Substitutions in a minibinder against release factor glutamine methyltransferase

The starting design was a 90-residue minibinder that lay against release factor glutamine methyltransferase mainly through its first two helices, with a further contact from its second strand. Every structure and every effect on binding described here was computed rather than measured.

Target sequence: MHKSLREMRIEASELAESARSEEIDFLLAERLGLTPSQFQLKQDMELSDAEVKQARKDMKRLAKGDSPQYILGYAWFLGYRLRVAKGVLIPRFETEELVEWALAHLQDGDTVLDLGTGSGNITVALAKEAESKGIKDLHFYASDVKDTPLRISEENFLDYGLDVTTRKANVLLGLGKFDLIISNPPYIKPSEKNVMDKGVLANEPEEALFGGQDGLAFYRKFAEEVRDHLNSGGRFFMEFGFSEEDELKALFAEKLPDFKVEFRRDMAGKPRMLFGEWKK

Starting design: SRAEFRARADRIRDRIRASIERADRAVAAGNDRGAANLLGRAAQLNIFLAVHLYRERPIDYGFAFTYRNPRGERLVVYRFEPSQLSQRLN

The predicted pose of the binder on its target:
Amino acid sequence: MHKSLREMRIEASELAESARSEEIDFLLAERLGLTPSQFQLKQDMELSDAEVKQARKDMKRLAKGDSPQYILGYAWFLGYRLRVAKGVLIPRFETEELVEWALAHLQDGDTVLDLGTGSGNITVALAKEAESKGIKDLHFYASDVKDTPLRISEENFLDYGLDVTTRKANVLLGLGKFDLIISNPPYIKPSEKNVMDKGVLANEPEEALFGGQDGLAFYRKFAEEVRDHLNSGGRFFMEFGFSEEDELKALFAEKLPDFKVEFRRDMAGKPRMLFGEWKK
Amino acid sequence: SRAEFRARADRIRDRIRASIERADRAVAAGNDRGAANLLGRAAQLNIFLAVHLYRERPIDYGFAFTYRNPRGERLVVYRFEPSQLSQRLN
């Protein structure tokens, strides 16, 4: 018996009662290869038995609290499709603004480090966007403290034909010198668990989310190490949590007085990202 | 301040423009689904600009965000219903 997409949406809502309708629709549309517009217009399309079977599997996982991107095995970031799996952070919309800011500062010949690369989303986006802008002779490096992110990022770099040097490292120790460092590090405080999305807490790796008791562990270590890992006039771009701005201003004023540091809000008006430029 | 507000609004407009330009390149490369992702971002930013920064009230029913691709075709990229707008803004 054939089932329409409309009928499958109803069944999916029953199977995954706790899930948001947007997650259900996204998962169905992605599995069927439909854009949001096509999904809306094709509600009477008939699904094959295999498509119905897959949808039921997906909805059972969604009902258990799995994130749609982990169910699919990929996420979208700046229009780039990136492999993701448990062990890496799912790329965030806010991080796209960090990439935009860094992209405006890229110069021919730059050596670039994606510090704490996760899925490699920042590197893929920067490299592909730089190509489209005609920025030449860029040298990309990506590091992470864990093996799983390095393996997943390498798959994404291969998918996009990128030559990226990957390194396992604790922050900057053992790495070379760079012209530009970009990072979306772990910054969430344990005290903030109760306001987090339950799917994020259940699925995404704690080491990609939490930055020690005050959320600043990564930033302190970075501030101690960065001078040994930047070329003259080098720059860095980092995402941070909106509750951490004042603490980060104080930290960087104390540890990095020889840097020009700028803080920037995201599109929602929340403190989100910072830029540092070595005055030397 | 008013200068900070305008600067933020201008950054959002620039981001919308950039997303549409990226979507045009994605369409030209045969990546319709990546283009749809980028156009969805542009639509969300446009709604955010209208409702949050300029404090415009949503119209009484939904509205559509459309895109004219490089082939001159007009596509409905995102349809926003009033109930969905209320949920996302709260």

Binder helix 1 presented R15, R22 and R25 to an acidic surface formed by target E96, E100 and E129. On helix 2, binder R33 paired with target E30, while binder N37 and L38 covered the target segment from W76 to G79. Binder I12, L45 and F48 gathered around target M267, and the backbone of binder V76 hydrogen-bonded to target S37. Each mutant was built on the current lead, initially this design.

The R8M mutant, in helix 1, was predicted to outperform the starting design. The arginine had grazed the target loop from D266 to G269; the methionine brushed only D266, while binder R11 settled against target M267. The benefit may have come through that neighbor, since the methionine's own contacts explained little. R8M was carried forward.

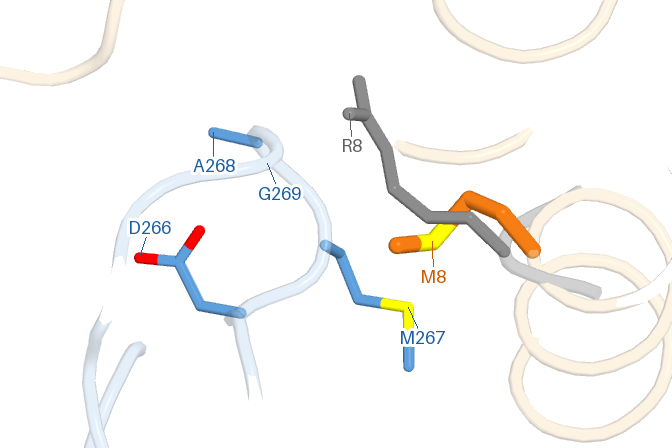
Binder R8M beside target D266, M267, A268 and G269, with the old side chain gray, the new one orange and target residues blue. Here and below, any dashes link polar atoms that lie close in one sampled model; the text counts only contacts that most of the models share.

R11D, one turn along, lowered the predicted affinity. Despite the nearby positive charge of target R264, the arginine had rested against R264 and M267 and hydrogen-bonded to the R265 backbone. Aspartate, probably too short to reach them, made no lasting contact. The binder shifted, and its R15 traded salt bridges with target E96 and E100 for one with E97. The substitution was dropped.

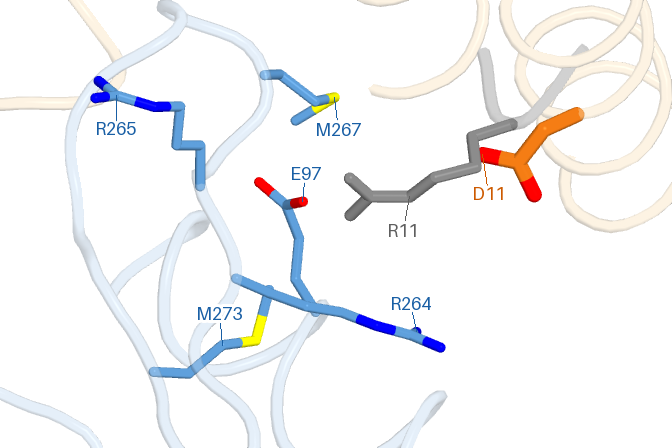
Binder R11D with target E97, R264, R265, M267 and M273.

The expected effect of R11K, R74A and R88K together was neither stronger nor weaker binding. Binder K11 only skimmed target M267, but loop residue A74 and adjacent L75 gained backbone hydrogen bonds to target S37. Position 88, in helix 3, stayed out of contact. Gains and losses may have cancelled, and the current lead was retained.

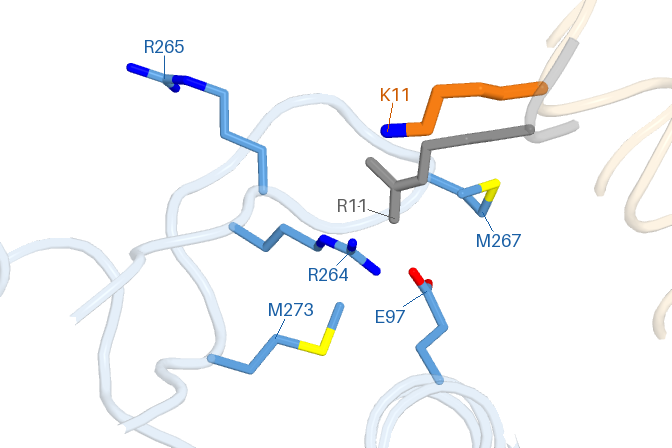
Binder R11K with target E97, R264, R265, M267 and M273.

Grafting R25T onto the current lead left its modelled grip unchanged. Threonine gave up the salt bridge from helix 1 to target E129, which suggested that this pairing was dispensable, although new contacts from binder M8 to target M267 and binder R41 to target E96 may have compensated. R25 was kept.

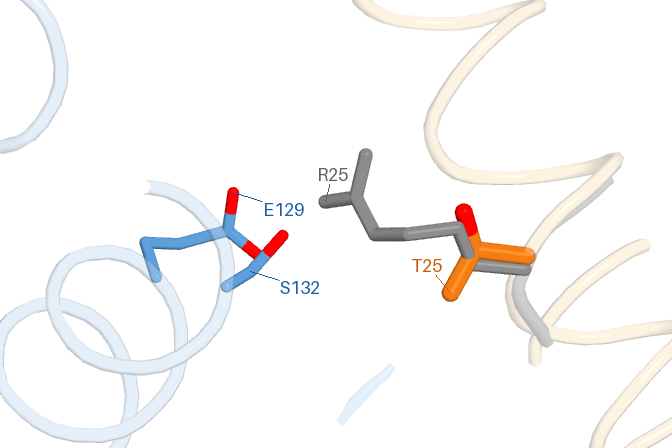
Binder R25T with target E129 and S132.

For the R74K mutant, binding was expected to be on par with that of the current lead. Neither side chain engaged the target steadily from this loop, and the charge was conserved. The substitution was not adopted.

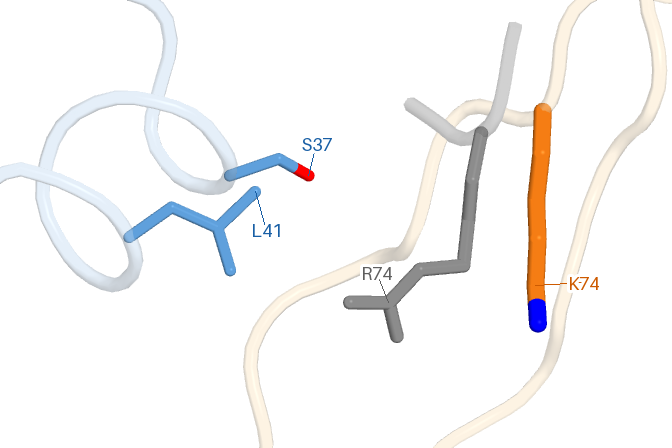
Binder R74K with target S37 and L41.

With R15H in helix 1, the binder was predicted to perform like the current lead. Salt bridges to target E96 and E100 disappeared, and histidine leaned on target M267, which binder R11 released. Those bridges apparently added little net benefit, as can happen when charges are exposed to water. The current lead stood.

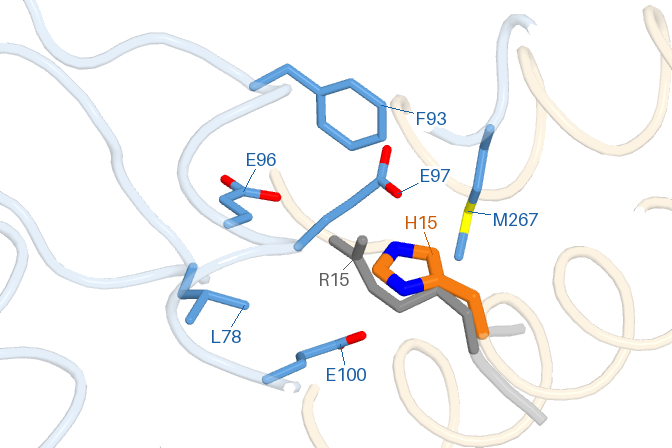
Binder R15H with target L78, F93, E96, E97, E100 and M267.

Combining A18R in helix 1 with R33D in helix 2 sharply lowered the computed affinity. Binder R18 gained a salt bridge to target E100. Binder R33, however, had bridged to target E30, hydrogen-bonded to its backbone and to Y74, and lain against G33 and W76; aspartate kept only W76. The binder moved, and its R11 and N37 lost hydrogen bonds to the target backbone. An acid facing target E30 was a plausible cause, though neither substitution was tested alone. Both were discarded.

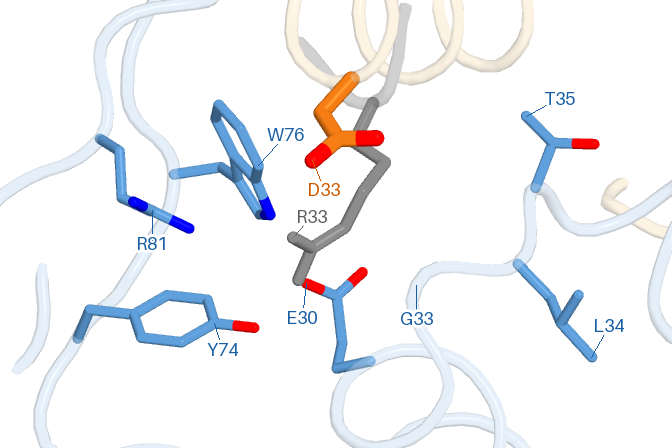
Binder R33D with target E30, G33, L34, T35, Y74, W76 and R81.

The predicted effect of R33Y, N37S and L45V, all in helix 2, was much weaker binding. The original residues had held target E30, W76, G79 and M267, among others. The mutant could not be placed reliably on the target, so its contacts were unknown and no single substitution could be blamed. None was kept.

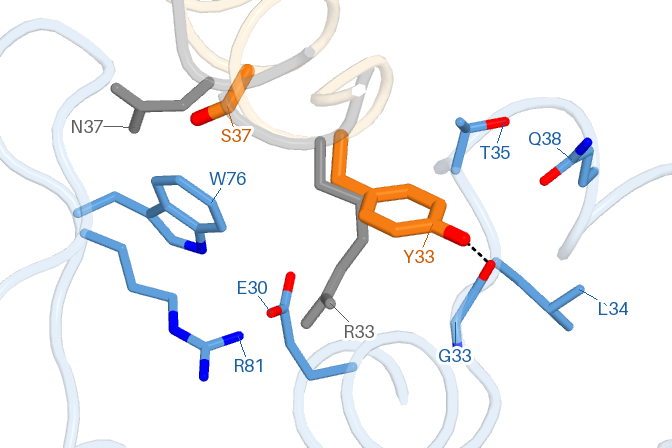
Binder R33Y and N37S with target E30, G33, L34, T35, Q38, W76 and R81.

Introducing V77D into strand 2 improved the modelled grip. Valine had only brushed target P36 and S37, whereas aspartate formed a backbone hydrogen bond with S37. Because that bond involved the main chain, the polar replacement may have helped by letting the strand settle. Binder M8 also reached target M267, and binder R15 paired with target E97. This mutant became the current lead.

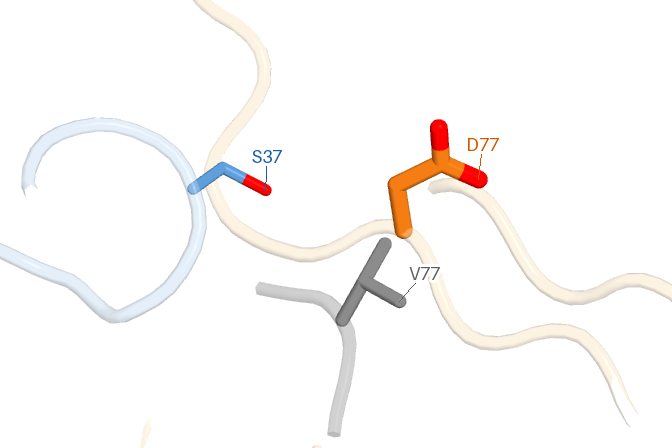
Binder V77D with target S37.

For the R22Y mutant, in helix 1, binding was expected to be far weaker than the current lead's. Arginine had formed salt bridges with both target E100 and E129. Tyrosine still touched target L78 and both glutamates, and hydrogen-bonded to E100, but a neutral ring apparently could not replace the charge. Binder R15 also lost its bridge to target E97. R22 was retained.

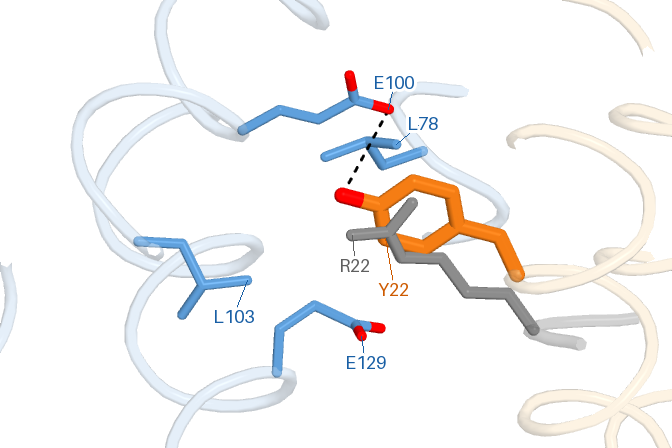
Binder R22Y with target L78, E100, L103 and E129.

The mutant carrying R11H, A36Q and R74H was predicted to underperform the current lead by a wide margin. Binder H11 kept target M267 but lost R264 and the R265 backbone, and binder H74 let go of target S37. In helix 2, Q36 met target T35 as alanine had, while nearby binder R33 lost its hydrogen bond to the target E30 backbone. These losses could not be weighed separately, and all three substitutions were dropped.

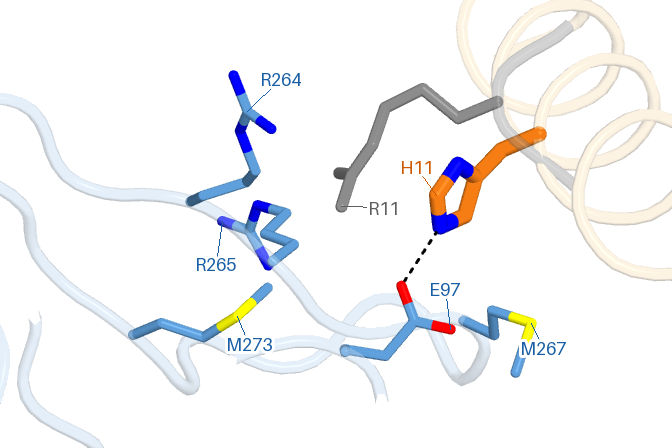
Binder R11H with target E97, R264, R265, M267 and M273.

R22A greatly reduced the predicted affinity. Alanine reached none of target L78, E100 and E129, and binder R11 replaced R15 as the partner of target E97. With both a large and a small neutral residue faring poorly, position 22 appeared to need a long, positive side chain. The current lead was unchanged.

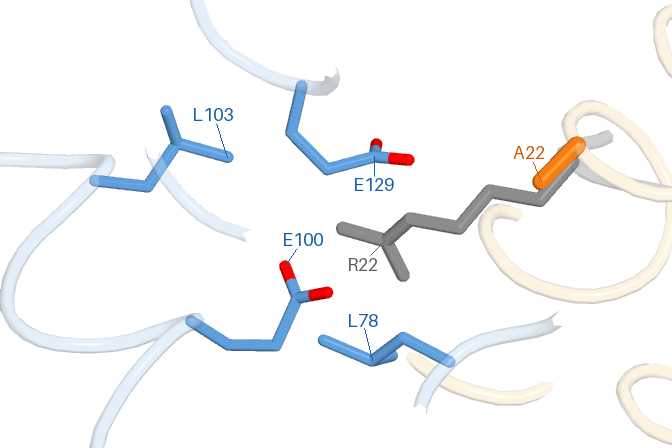
Binder R22A with target L78, E100, L103 and E129.

The expected effect of R74V with V76A was stronger binding. Binder R74 had rested on target S37; valine instead made a backbone hydrogen bond to target Q38 and a nonpolar contact with target L41. Position 76 lost its backbone bond to target S37, and binder R33 exchanged hydrogen bonds to target E30 and Y74 for one to the L34 backbone. The loop and strand may have reseated together, and both substitutions were carried forward.

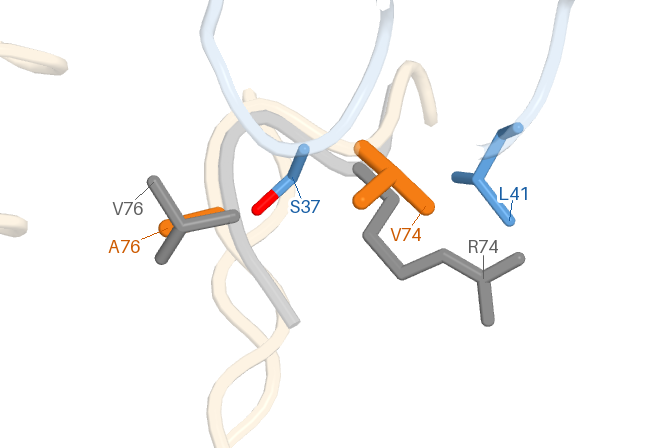
Binder R74V and V76A with target S37 and L41.

Adding R15S, Q44K and R88Y tightened the modelled grip. Binder S15 replaced salt bridges to target E97 and E100 with a hydrogen bond to E100 and still touched M267. Binder R11 and R41 paired with target E97 and E100, respectively, perhaps using space the arginine had vacated. K44, in helix 2, lay against target F93 as glutamine had, and binder Y88 made no steady contact. No substitution was isolated, and all three entered the current lead.

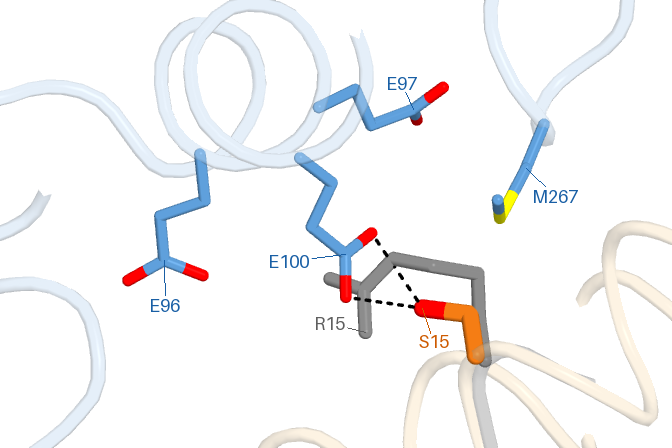
Binder R15S with target E96, E97, E100 and M267.

For the V74L mutant, predicted binding was comparable to the current lead's. Leucine preserved the loop's backbone hydrogen bond to target Q38 but lost the contact with target L41, suggesting that the latter was not essential. Valine was kept.

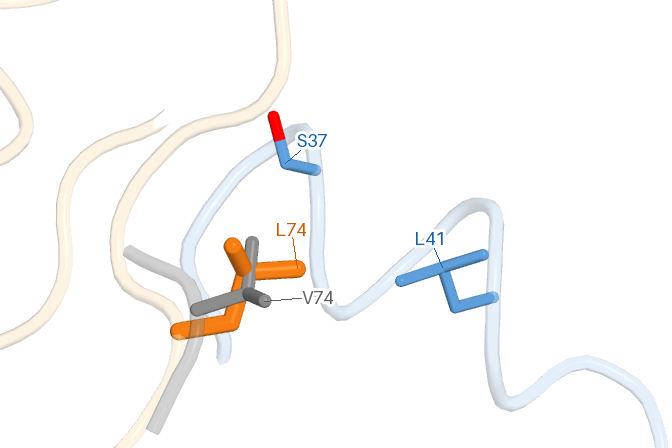
Binder V74L with target S37 and L41.

With R25E, the binder was predicted to perform much like the current lead. The salt bridge to target E129 gave way to a hydrogen bond with target S132, and binder R41 eased away from target E96. As with threonine, the result implied that this helix 1 position did not need a positive charge. The substitution was not adopted.

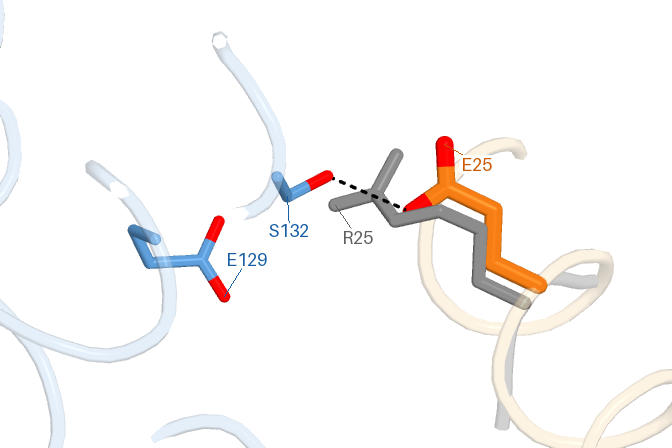
Binder R25E with target E129 and S132.

The best design overall carried R8M, R15S, Q44K, R74V, V76A, V77D and R88Y. It was predicted to bind far better than the starting design, and its interface was modelled with confidence.

Final design: SRAEFRAMADRIRDSIRASIERADRAVAAGNDRGAANLLGRAAKLNIFLAVHLYRERPIDYGFAFTYRNPRGEVLADYRFEPSQLSQYLN

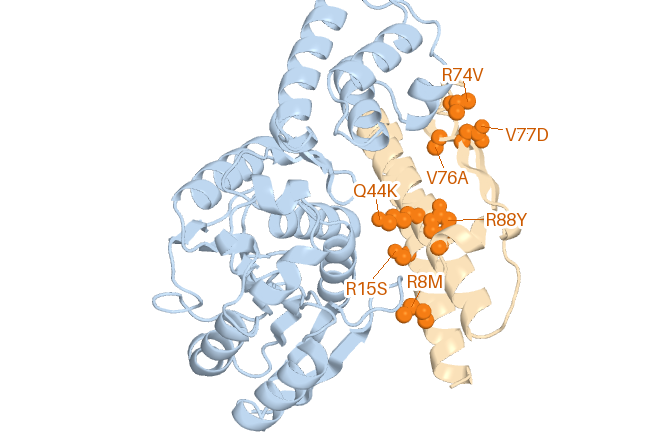
The final complex, with the target pale blue, the binder pale orange and side chains that differ from the start shown as orange spheres.

The predictions favored, most clearly, an arginine at binder position 22 spanning target E100 and E129. They also favored a long basic residue at binder position 11, reaching the target around R264 and M267. On the evidence of combined substitutions only, they favored preserving the helix 2 face, with binder R33 at target E30 and binder N37 at target W76 and G79. Nonpolar binder I12, L38, L45 and F48 covered target L78, F93 and M267, though none was tested alone. The preferred designs also had methionine at position 8, a small polar residue at 15, and backbone hydrogen bonds from binder residues 74 to 77 to target T35, S37 and Q38. Salt bridges from binder positions 15 and 25 appeared optional. The changes to avoid were a neutral residue at 22, an acid at 11 or probably at 33, and replacing R33, N37 and L45 at once.